# Reshaping a nanobody against a Bifidobacterium HNH domain-containing protein

The target was an HNH domain-containing protein from Bifidobacterium, possibly a single domain of it: MSRRKTDNPSKKTCDMVDSRDGYRCVRCGRSLYAVSGSRHHRMLRKQAPKSIKHNVENLILLCGSGDTGCHGYVHANPAESYGKGWMVKSYEIPASKPLLTFHGWVLLHHDGTMAPYRMEKS

The starting nanobody, numbered sequentially along its chain, was: QVQLVESGGALVQPGGSLRLSCAASGFTFSDYNMRWYRQAPGKEREWVAGMNKSGRLPSYEDSVKGRFTISRDDARNTVYLQMNSLKPEDTAVYYCNVKIGRDYWGQGTQVTVSS

Backbone model:
Amino acid sequence: MSRRKTDNPSKKTCDMVDSRDGYRCVRCGRSLYAVSGSRHHRMLRKQAPKSIKHNVENLILLCGSGDTGCHGYVHANPAESYGKGWMVKSYEIPASKPLLTFHGWVLLHHDGTMAPYRMEKS
Amino acid sequence: QVQLVESGGALVQPGGSLRLSCAASGFTFSDYNMRWYRQAPGKEREWVAGMNKSGRLPSYEDSVKGRFTISRDDARNTVYLQMNSLKPEDTAVYYCNVKIGRDYWGQGTQVTVSS
């Protein structure tokens, strides 16, 4: 039997992600106190090097599961997801990839902060 | 054994305010997220507000956002719901909730907003 060492983000990382995202789905804004959700890896686990995989800027909160909510939507719509930063290509850098949220476009910083991102002139 | 005891429910006029309290015992309060739910007659229990263990991440159901404020006081093992600008639609039994493997509920406190 495998002695399981889970390949999951640390509790500190999880708390930082939850705080940054206000415990809401970043796509639709629905509270994860009201509906189930999870921390989604923007650069997929199998593609991400260890230096990126569990970084706060690679993790976002999404409501639902693989067949419901925004979690399911993101996986079912990869072209849109890569375009909107919900998914990040293995050759990209999550901290440099703009992310569309229910509040607008942002960049997610490695230190757990985020800032508005201007896709176009105001 | 986990206990949650709500208090503060009352009859108020529309536009009024109430503060609900939920006293918690039987678990390490500071380790867990806390939630408020409500149940109106003939309706299913619905989520109203939640607050994480850090005390910094409140979230609200859309119909109460801007009117209700959840807070917690870890020294008193208590979570609060400040309800302002109350409407008849807010009439319900209000329940405190914590999930520790499973959901635990209080007995509820009745809030009645008479039009």
């Amino acid at each position: 039997m495998s002695r399981r060492k889970t390949d999951n983000p640390s509790k500190k990382t999880c708390d930082m992600v939850d705080s940054r995202d206000g415990y809401r789905c970043v796509r639709c804004g629905r509270s994860l106190y009201a509906v189930s959700g999870s921390r989604h890896h923007r650069m997929l686990r199998k593609q991400a090097p260890k230096s990126i995989k569990h970084n706060v800027e690679n993790l976002i909160l999404l409501c639902g599961s693989g067949d419901t909510g925004c979690h399911g939507y993101v996986h079912a719509n990869p072209a849109e997801s890569y375009g909107k930063g919900w998914m990040v290509k293995s050759y990209e850098i999550p901290a440099s990839k703009p992310l569309l949220t229910f509040h607008g476009w942002v960049l997610l910083h490695h230190d757990g902060t985020m800032a508005p991102y201007r896709m176009e002139k105001s | 054994q986990v206990q949650l005891v709500e208090s503060g429910g009352a009859l108020v006029q529309p536009g009024g305010s109430l503060r609900l309290s939920c006293a918690a015992s039987g678990f390490t309060f500071s380790d867990y997220n806390m939630r408020w739910y409500r149940q109106a007659p003939g309706k299913e229990r619905e989520w109203v507000a939640g607050m994480n263990k850090s005390g910094r991440l409140p979230s609200y159901e859309d119909s109460v956002k801007g009117r209700f404020t959840i807070s917690r006081d870890d020294a008193r093992n208590t979570v609060y719901l400040q309800m302002n600008s109350l409407k008849p639609e807010d009439t319900a039994v209000y329940y405190c909730n914590v999930k520790i493997g499973r959901d635990y509920w209080g007995q509820g406190t009745q809030v009645t907003v008479s039009s």

All structures and binding changes here were computed by a model that assesses predicted interfaces, and none was measured.

## 1. N33M and L57H

The first candidate changed the nanobody's Asn33 in CDR1 and Leu57 in CDR2. Neither had assignable contacts, because the starting design, which served as the first reference, could not be placed reliably on the target. The pair was predicted to diminish binding. The placement stayed uncertain, so no contact explained the loss.

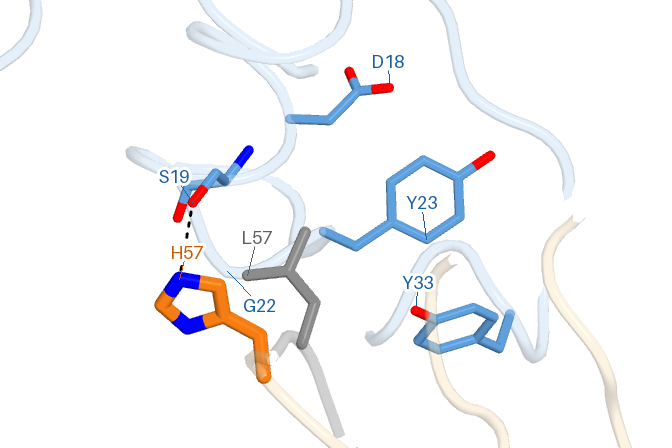
L57H near the target's Asp18, Ser19, Tyr23 and Tyr33, with the old side chain gray, the new one orange and target residues blue. Only one of the repeated predictions is pictured each time, with dashes for its possible hydrogen bonds; the discussion ignores those that don't recur across predictions.

## 2. L57H

Here the nanobody's Leu57, still without known partners, became a more polar histidine on its own. The modelled interface deteriorated again. No dependable binding position emerged to show why, but histidine was evidently unfavorable even without N33M.

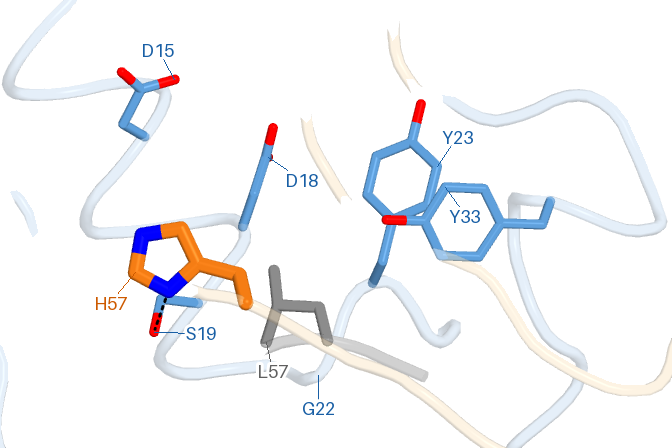
L57H beside the target's Asp15, Asp18, Ser19, Tyr23 and Tyr33.

## 3. S59Y

Ser59, a small CDR2 residue with no established contacts, became a large aromatic tyrosine. Predicted binding diminished. The nanobody still had no settled position, leaving the cause unclear, and the starting design remained the reference.

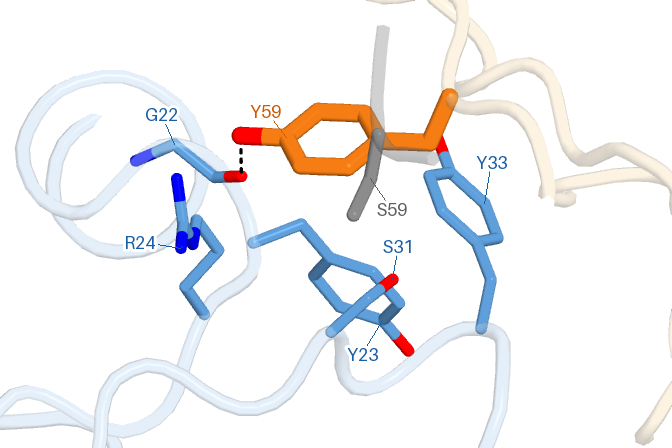
S59Y with the target's Gly22, Tyr23, Arg24, Ser31 and Tyr33.

## 4. N52K

This substitution replaced neutral Asn52 in CDR2, whose partners were likewise unknown, with a long, positively charged lysine. It was predicted to boost binding greatly, and the candidate became the reference.

The nanobody now had a well-defined position. Lys52 formed a salt bridge with the target's Asp18, lay against that residue as well as Tyr23 and Tyr33, and made a backbone hydrogen bond to Tyr33. Lysine probably suited the spot because its hydrocarbon stem can rest on aromatic rings while its tip reaches an acid. The gain came despite the like charge of the target's nearby Arg39.

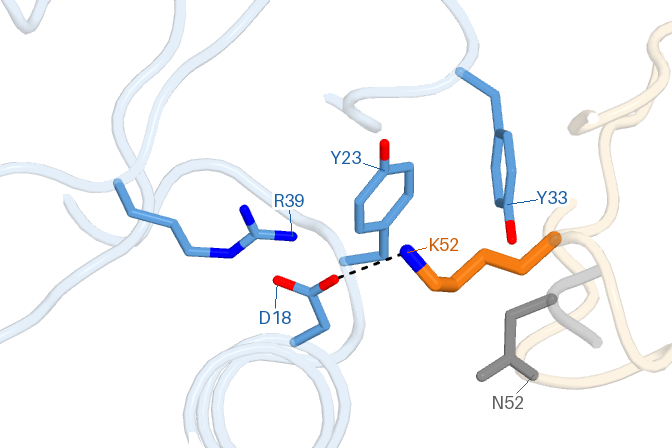
N52K among the target's Asp18, Tyr23, Tyr33 and Arg39.

## 5. L57M

In the new reference, Leu57 rested against the target's helical Asp18 and Ser19 and made a backbone hydrogen bond to Tyr33. With methionine in its place, the modelled interface deteriorated.

Met57 kept those contacts. Elsewhere, the nanobody's Arg56 lost a backbone hydrogen bond to the target's Tyr33, and its Lys53 came close to the similarly charged target Lys11. That repulsion may have contributed, or leucine's branched shape may have fitted better than a flexible chain.

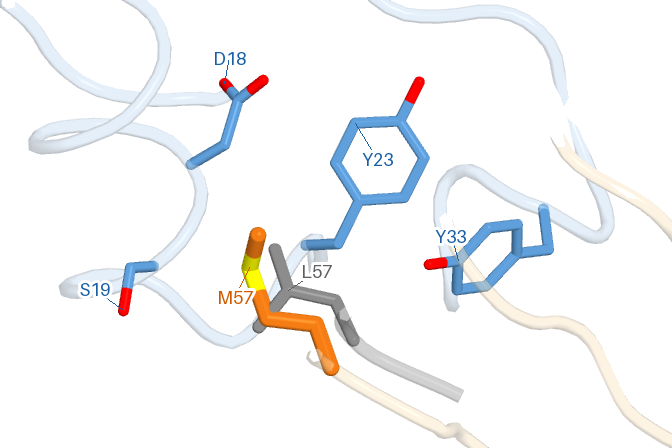
L57M against the target's Asp18, Ser19, Tyr23 and Tyr33.

## 6. G50W and S59W

Tryptophan replaced both Gly50, which only grazed the target's Tyr33, and Ser59, which sat against it. This CDR2 pair was predicted to diminish binding sharply. The complex lost its defined arrangement, plausibly because such large rings crowded the tyrosine, though neither substitution could be blamed alone.

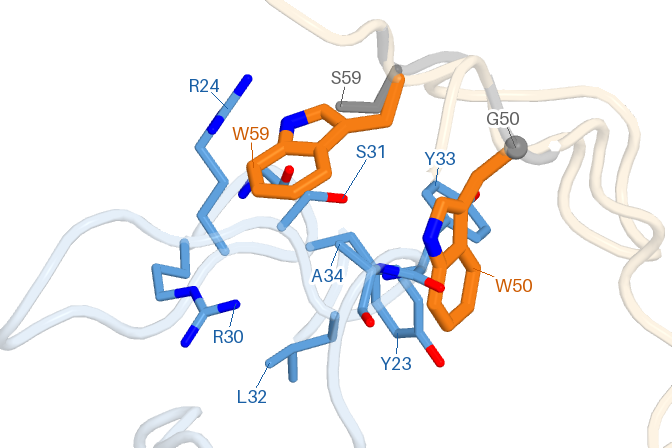
G50W and S59W laid onto the earlier pose, near the target's Arg24, Ser31, Tyr33 and Ala34.

## 7. G50N and S59T

The same nanobody positions flanking the target's Tyr33 next received modest polar residues, asparagine and threonine. Again the modelled interface deteriorated badly, and the docking became unreliable. Even a little added bulk may have been too much here, but the pairing hid which position mattered.

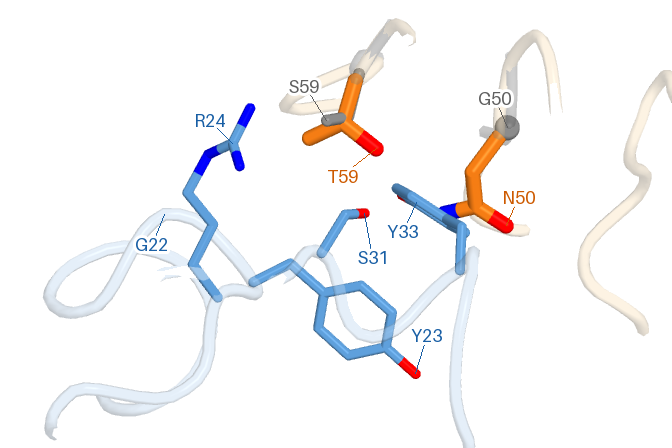
G50N and S59T laid onto the earlier pose, with the target's Gly22, Arg24, Ser31 and Tyr33.

## 8. K99T

Lys99 in CDR3, which made only glancing contact with the target's Ser36, became a short, neutral threonine. Predicted binding fell steeply, and the model could no longer place the nanobody with confidence. So faint a contact did not explain so large a loss. The lysine may instead have supported the shape of the nanobody's own loops.

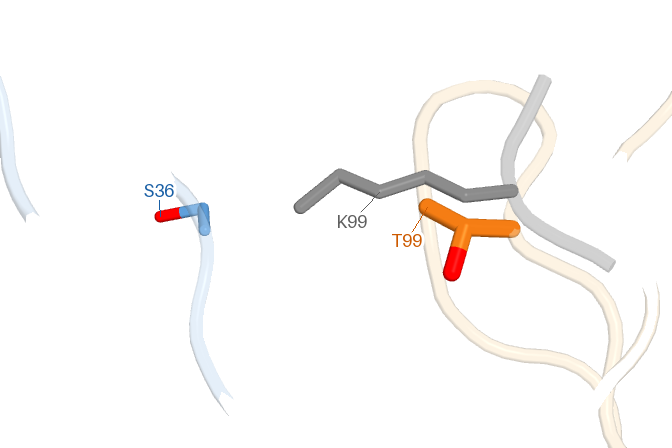
K99T near the target's Ser36.

## 9. R35K

Arg35 in CDR1 leaned on the target's Tyr33 and hydrogen-bonded to its backbone. Exchanging it for lysine left predicted binding essentially unchanged, and the reference stood.

Lys35 still lay against the tyrosine but lacked the hydrogen bond, and the nanobody's Arg56 also lost its backbone bond to Tyr33. Those bonds therefore seemed dispensable, and a long, positive side chain at position 35 appeared sufficient.

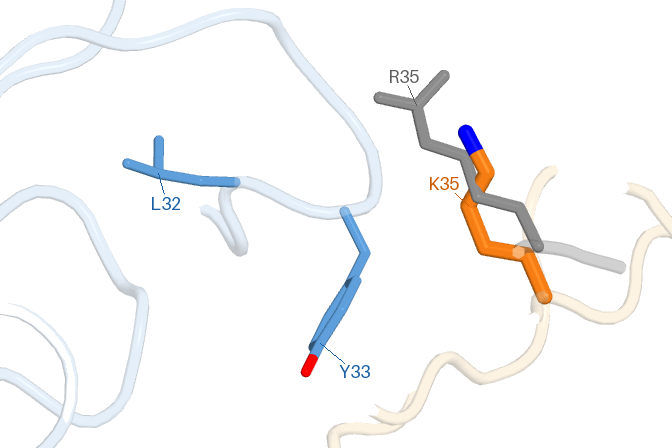
R35K beside the target's Leu32 and Tyr33.

## 10. S59G

This candidate removed the side chain of the nanobody's Ser59, which had rested on the target's Tyr33. The modelled interface improved, and Gly59 joined Lys52 in the reference.

Glycine merely brushed the tyrosine, and the nanobody's Arg56 again lost its backbone hydrogen bond, so the contacts did not account for the gain. Serine may simply have been an awkward fit.

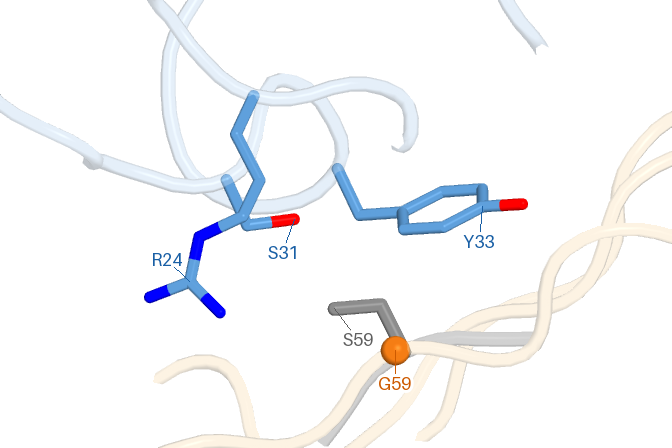
S59G with the target's Arg24, Ser31 and Tyr33.

## 11. G50Y and L57W

Aromatic residues replaced the nanobody's Gly50, at the edge of the target's Tyr33, and Leu57, which met Asp18 and Ser19 and hydrogen-bonded to Tyr33 through its backbone. Together they were predicted to diminish binding severely. No trustworthy arrangement remained, suggesting that one or both rings needed more room than the site offered.

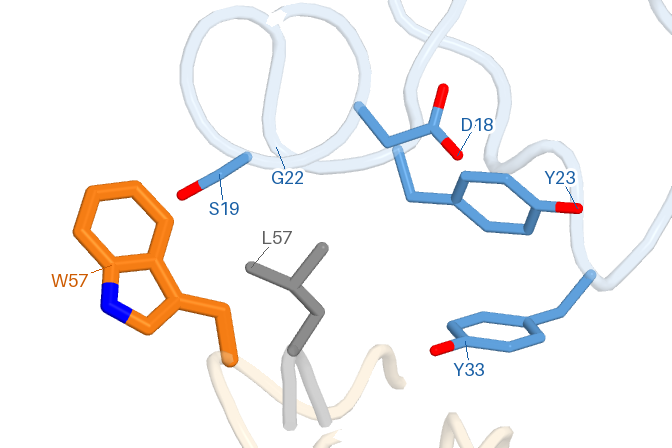
L57W laid onto the earlier pose, beside the target's Asp18, Ser19, Tyr23 and Tyr33.

## 12. M51V and L57R

Met51 in CDR2, in marginal contact with the target's Tyr33, became valine, while Leu57, beside Asp18 and Ser19, became arginine. The modelled interface deteriorated markedly and lost its clear placement. Although arginine could in principle pair with the target's Asp18, it may have fitted poorly in leucine's space, or valine may have disturbed the loop.

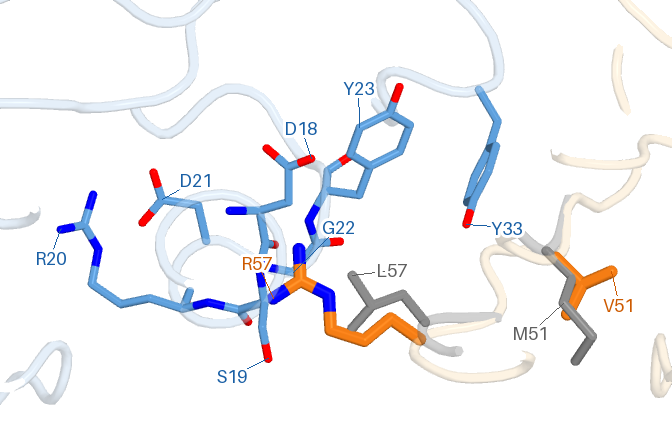
M51V and L57R laid onto the earlier pose, near the target's Asp18, Ser19, Asp21 and Tyr33.

## 13. D31S and G59N

Asp31 in CDR1 had no persistent target contact, and Gly59 in CDR2 only skimmed the target's Tyr33. Changing them to serine and asparagine was predicted to boost binding, and both passed into the reference.

Asn59 hydrogen-bonded to the target's Gly22 backbone and Ser31, and nestled against Arg24, Ser31 and Tyr33. The nanobody's Asn33 also gained contact with the target's Tyr33, and its Leu57 with Tyr23. An amide can both donate and accept hydrogen bonds, which probably suited these polar loops. The nanobody's new Ser31 still had no steady partner, so the contacts pointed toward Asn59, but neither substitution was tested alone.

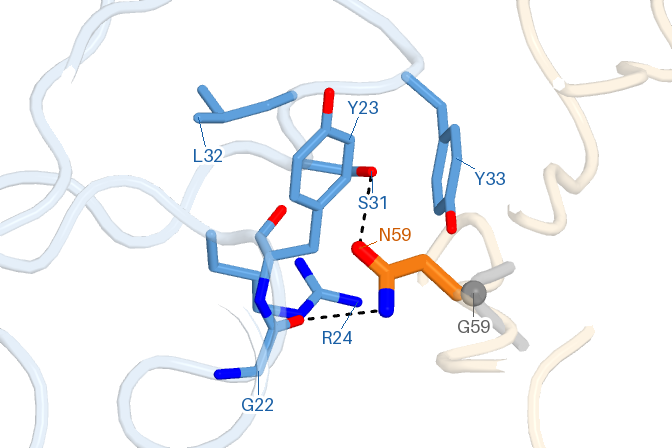
G59N among the target's Gly22, Arg24, Ser31 and Tyr33.

## 14. R35G and G50L

The nanobody's Arg35, which lay against the target's Tyr33, became glycine, and Gly50, which just reached it, became leucine. Predicted binding dropped heavily. The docking turned uncertain, perhaps because the tyrosine lost support on one side, was crowded on another, or both.

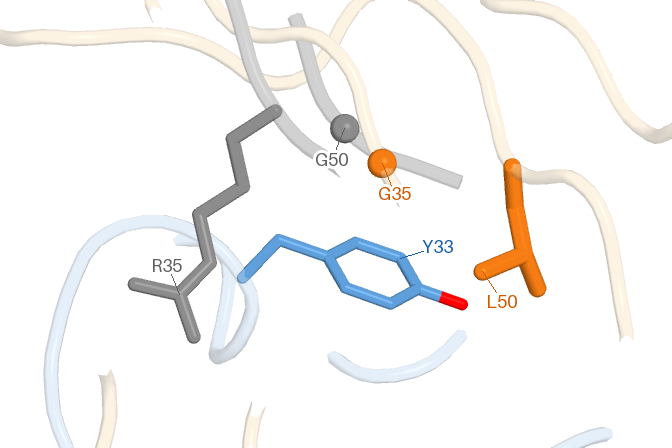
R35G and G50L around the target's Tyr33.

## 15. G50S and L57E

Serine replaced the nanobody's Gly50 next to the target's Tyr33, and glutamate replaced Leu57, which now contacted Asp18, Ser19 and Tyr23 and kept its backbone bond to Tyr33. The modelled interface deteriorated greatly, leaving no credible placement. An acid beside the target's Asp18 would be expected to repel it, though the serine may also have been costly.

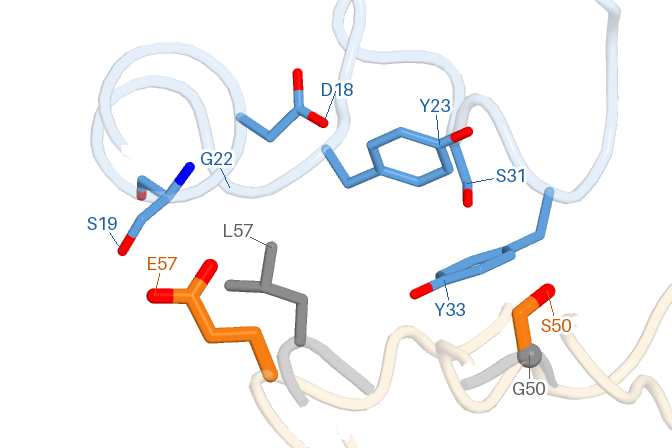
G50S and L57E laid onto the earlier pose, with the target's Asp18, Ser19, Tyr23 and Tyr33.

## 16. G50D and R56M

Gly50 became aspartate and Arg56 became methionine. These CDR2 residues had touched the target only lightly, Gly50 at Tyr33 and Arg56 at Ser19 and Tyr33. The candidate was predicted to diminish binding substantially, and its position was unresolved. Burying an acid by the tyrosine, or removing a positive charge near the target's acidic helix, could each have been responsible.

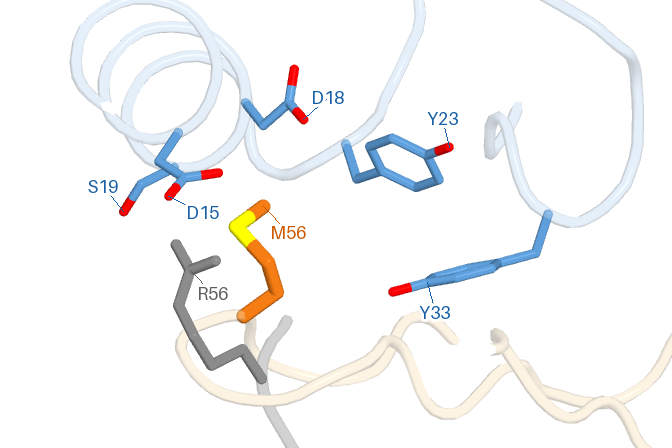
R56M laid onto the earlier pose, near the target's Asp15, Asp18, Ser19 and Tyr33.

## 17. G50A

Alanine added just a methyl group to the nanobody's Gly50, which had grazed the target's Tyr33. The modelled interface deteriorated, although it kept a defined arrangement.

Ala50 made fuller contact with the tyrosine, but the nanobody's Arg35 lost contact with that residue and its Asn59 with the target's Arg24. The methyl apparently displaced more useful packing. This isolated substitution suggested that position 50 had almost no spare room, consistent with the losses in every pair that enlarged it.

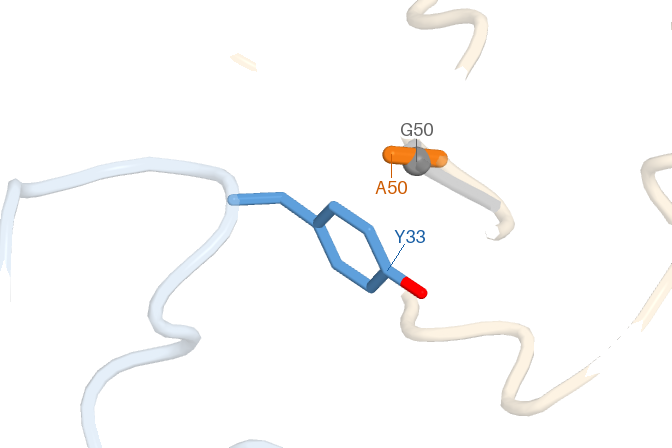
G50A against the target's Tyr33.

## What the predictions favor

The best design was candidate 13, carrying D31S, N52K and S59N relative to the start. Its modelled interface was confidently placed and greatly improved.

Its sequence was: QVQLVESGGALVQPGGSLRLSCAASGFTFSSYNMRWYRQAPGKEREWVAGMKKSGRLPNYEDSVKGRFTISRDDARNTVYLQMNSLKPEDTAVYYCNVKIGRDYWGQGTQVTVSS

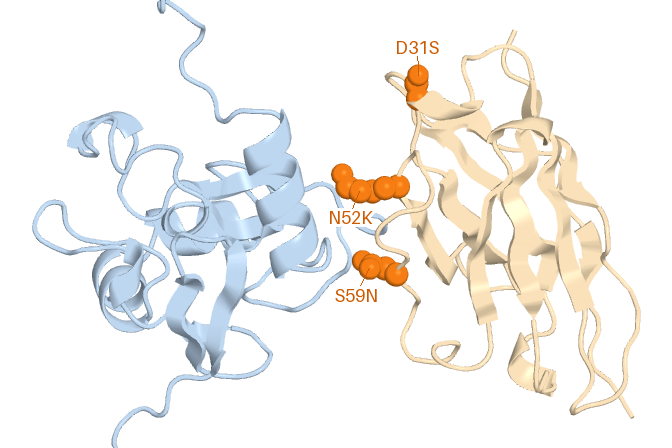
The final complex, with the target pale blue, the nanobody pale orange and side chains that differ from the start as orange spheres.

The predictions favor surrounding the target's Tyr33 without crowding it. The nanobody's Asn33, Arg35, Lys52 and Asn59 all lay against this residue. Framework Trp47 covered it along with the target's Ser31 and Ala34, while framework Tyr60 made a backbone hydrogen bond to Arg24, though neither framework position was varied.

On the nanobody, the model favors lysine at 52 to reach the target's Asp18, leucine at 57 to fit against Asp18, Ser19 and Tyr23, and glycine at 50 to leave space. Position 35 accepted either arginine or lysine. At 59, asparagine offered hydrogen bonds to the target's Gly22 and Ser31, although its predicted benefit was seen only together with D31S.

The predictions argue against adding any side chain at 50, replacing Leu57, introducing aromatic bulk at 59 or trading Lys99 for threonine, with the caution that many of these substitutions were tried only in pairs. As Gly50 and Lys99 showed, a residue that scarcely contacts this target can still be worth keeping for the modelled interface.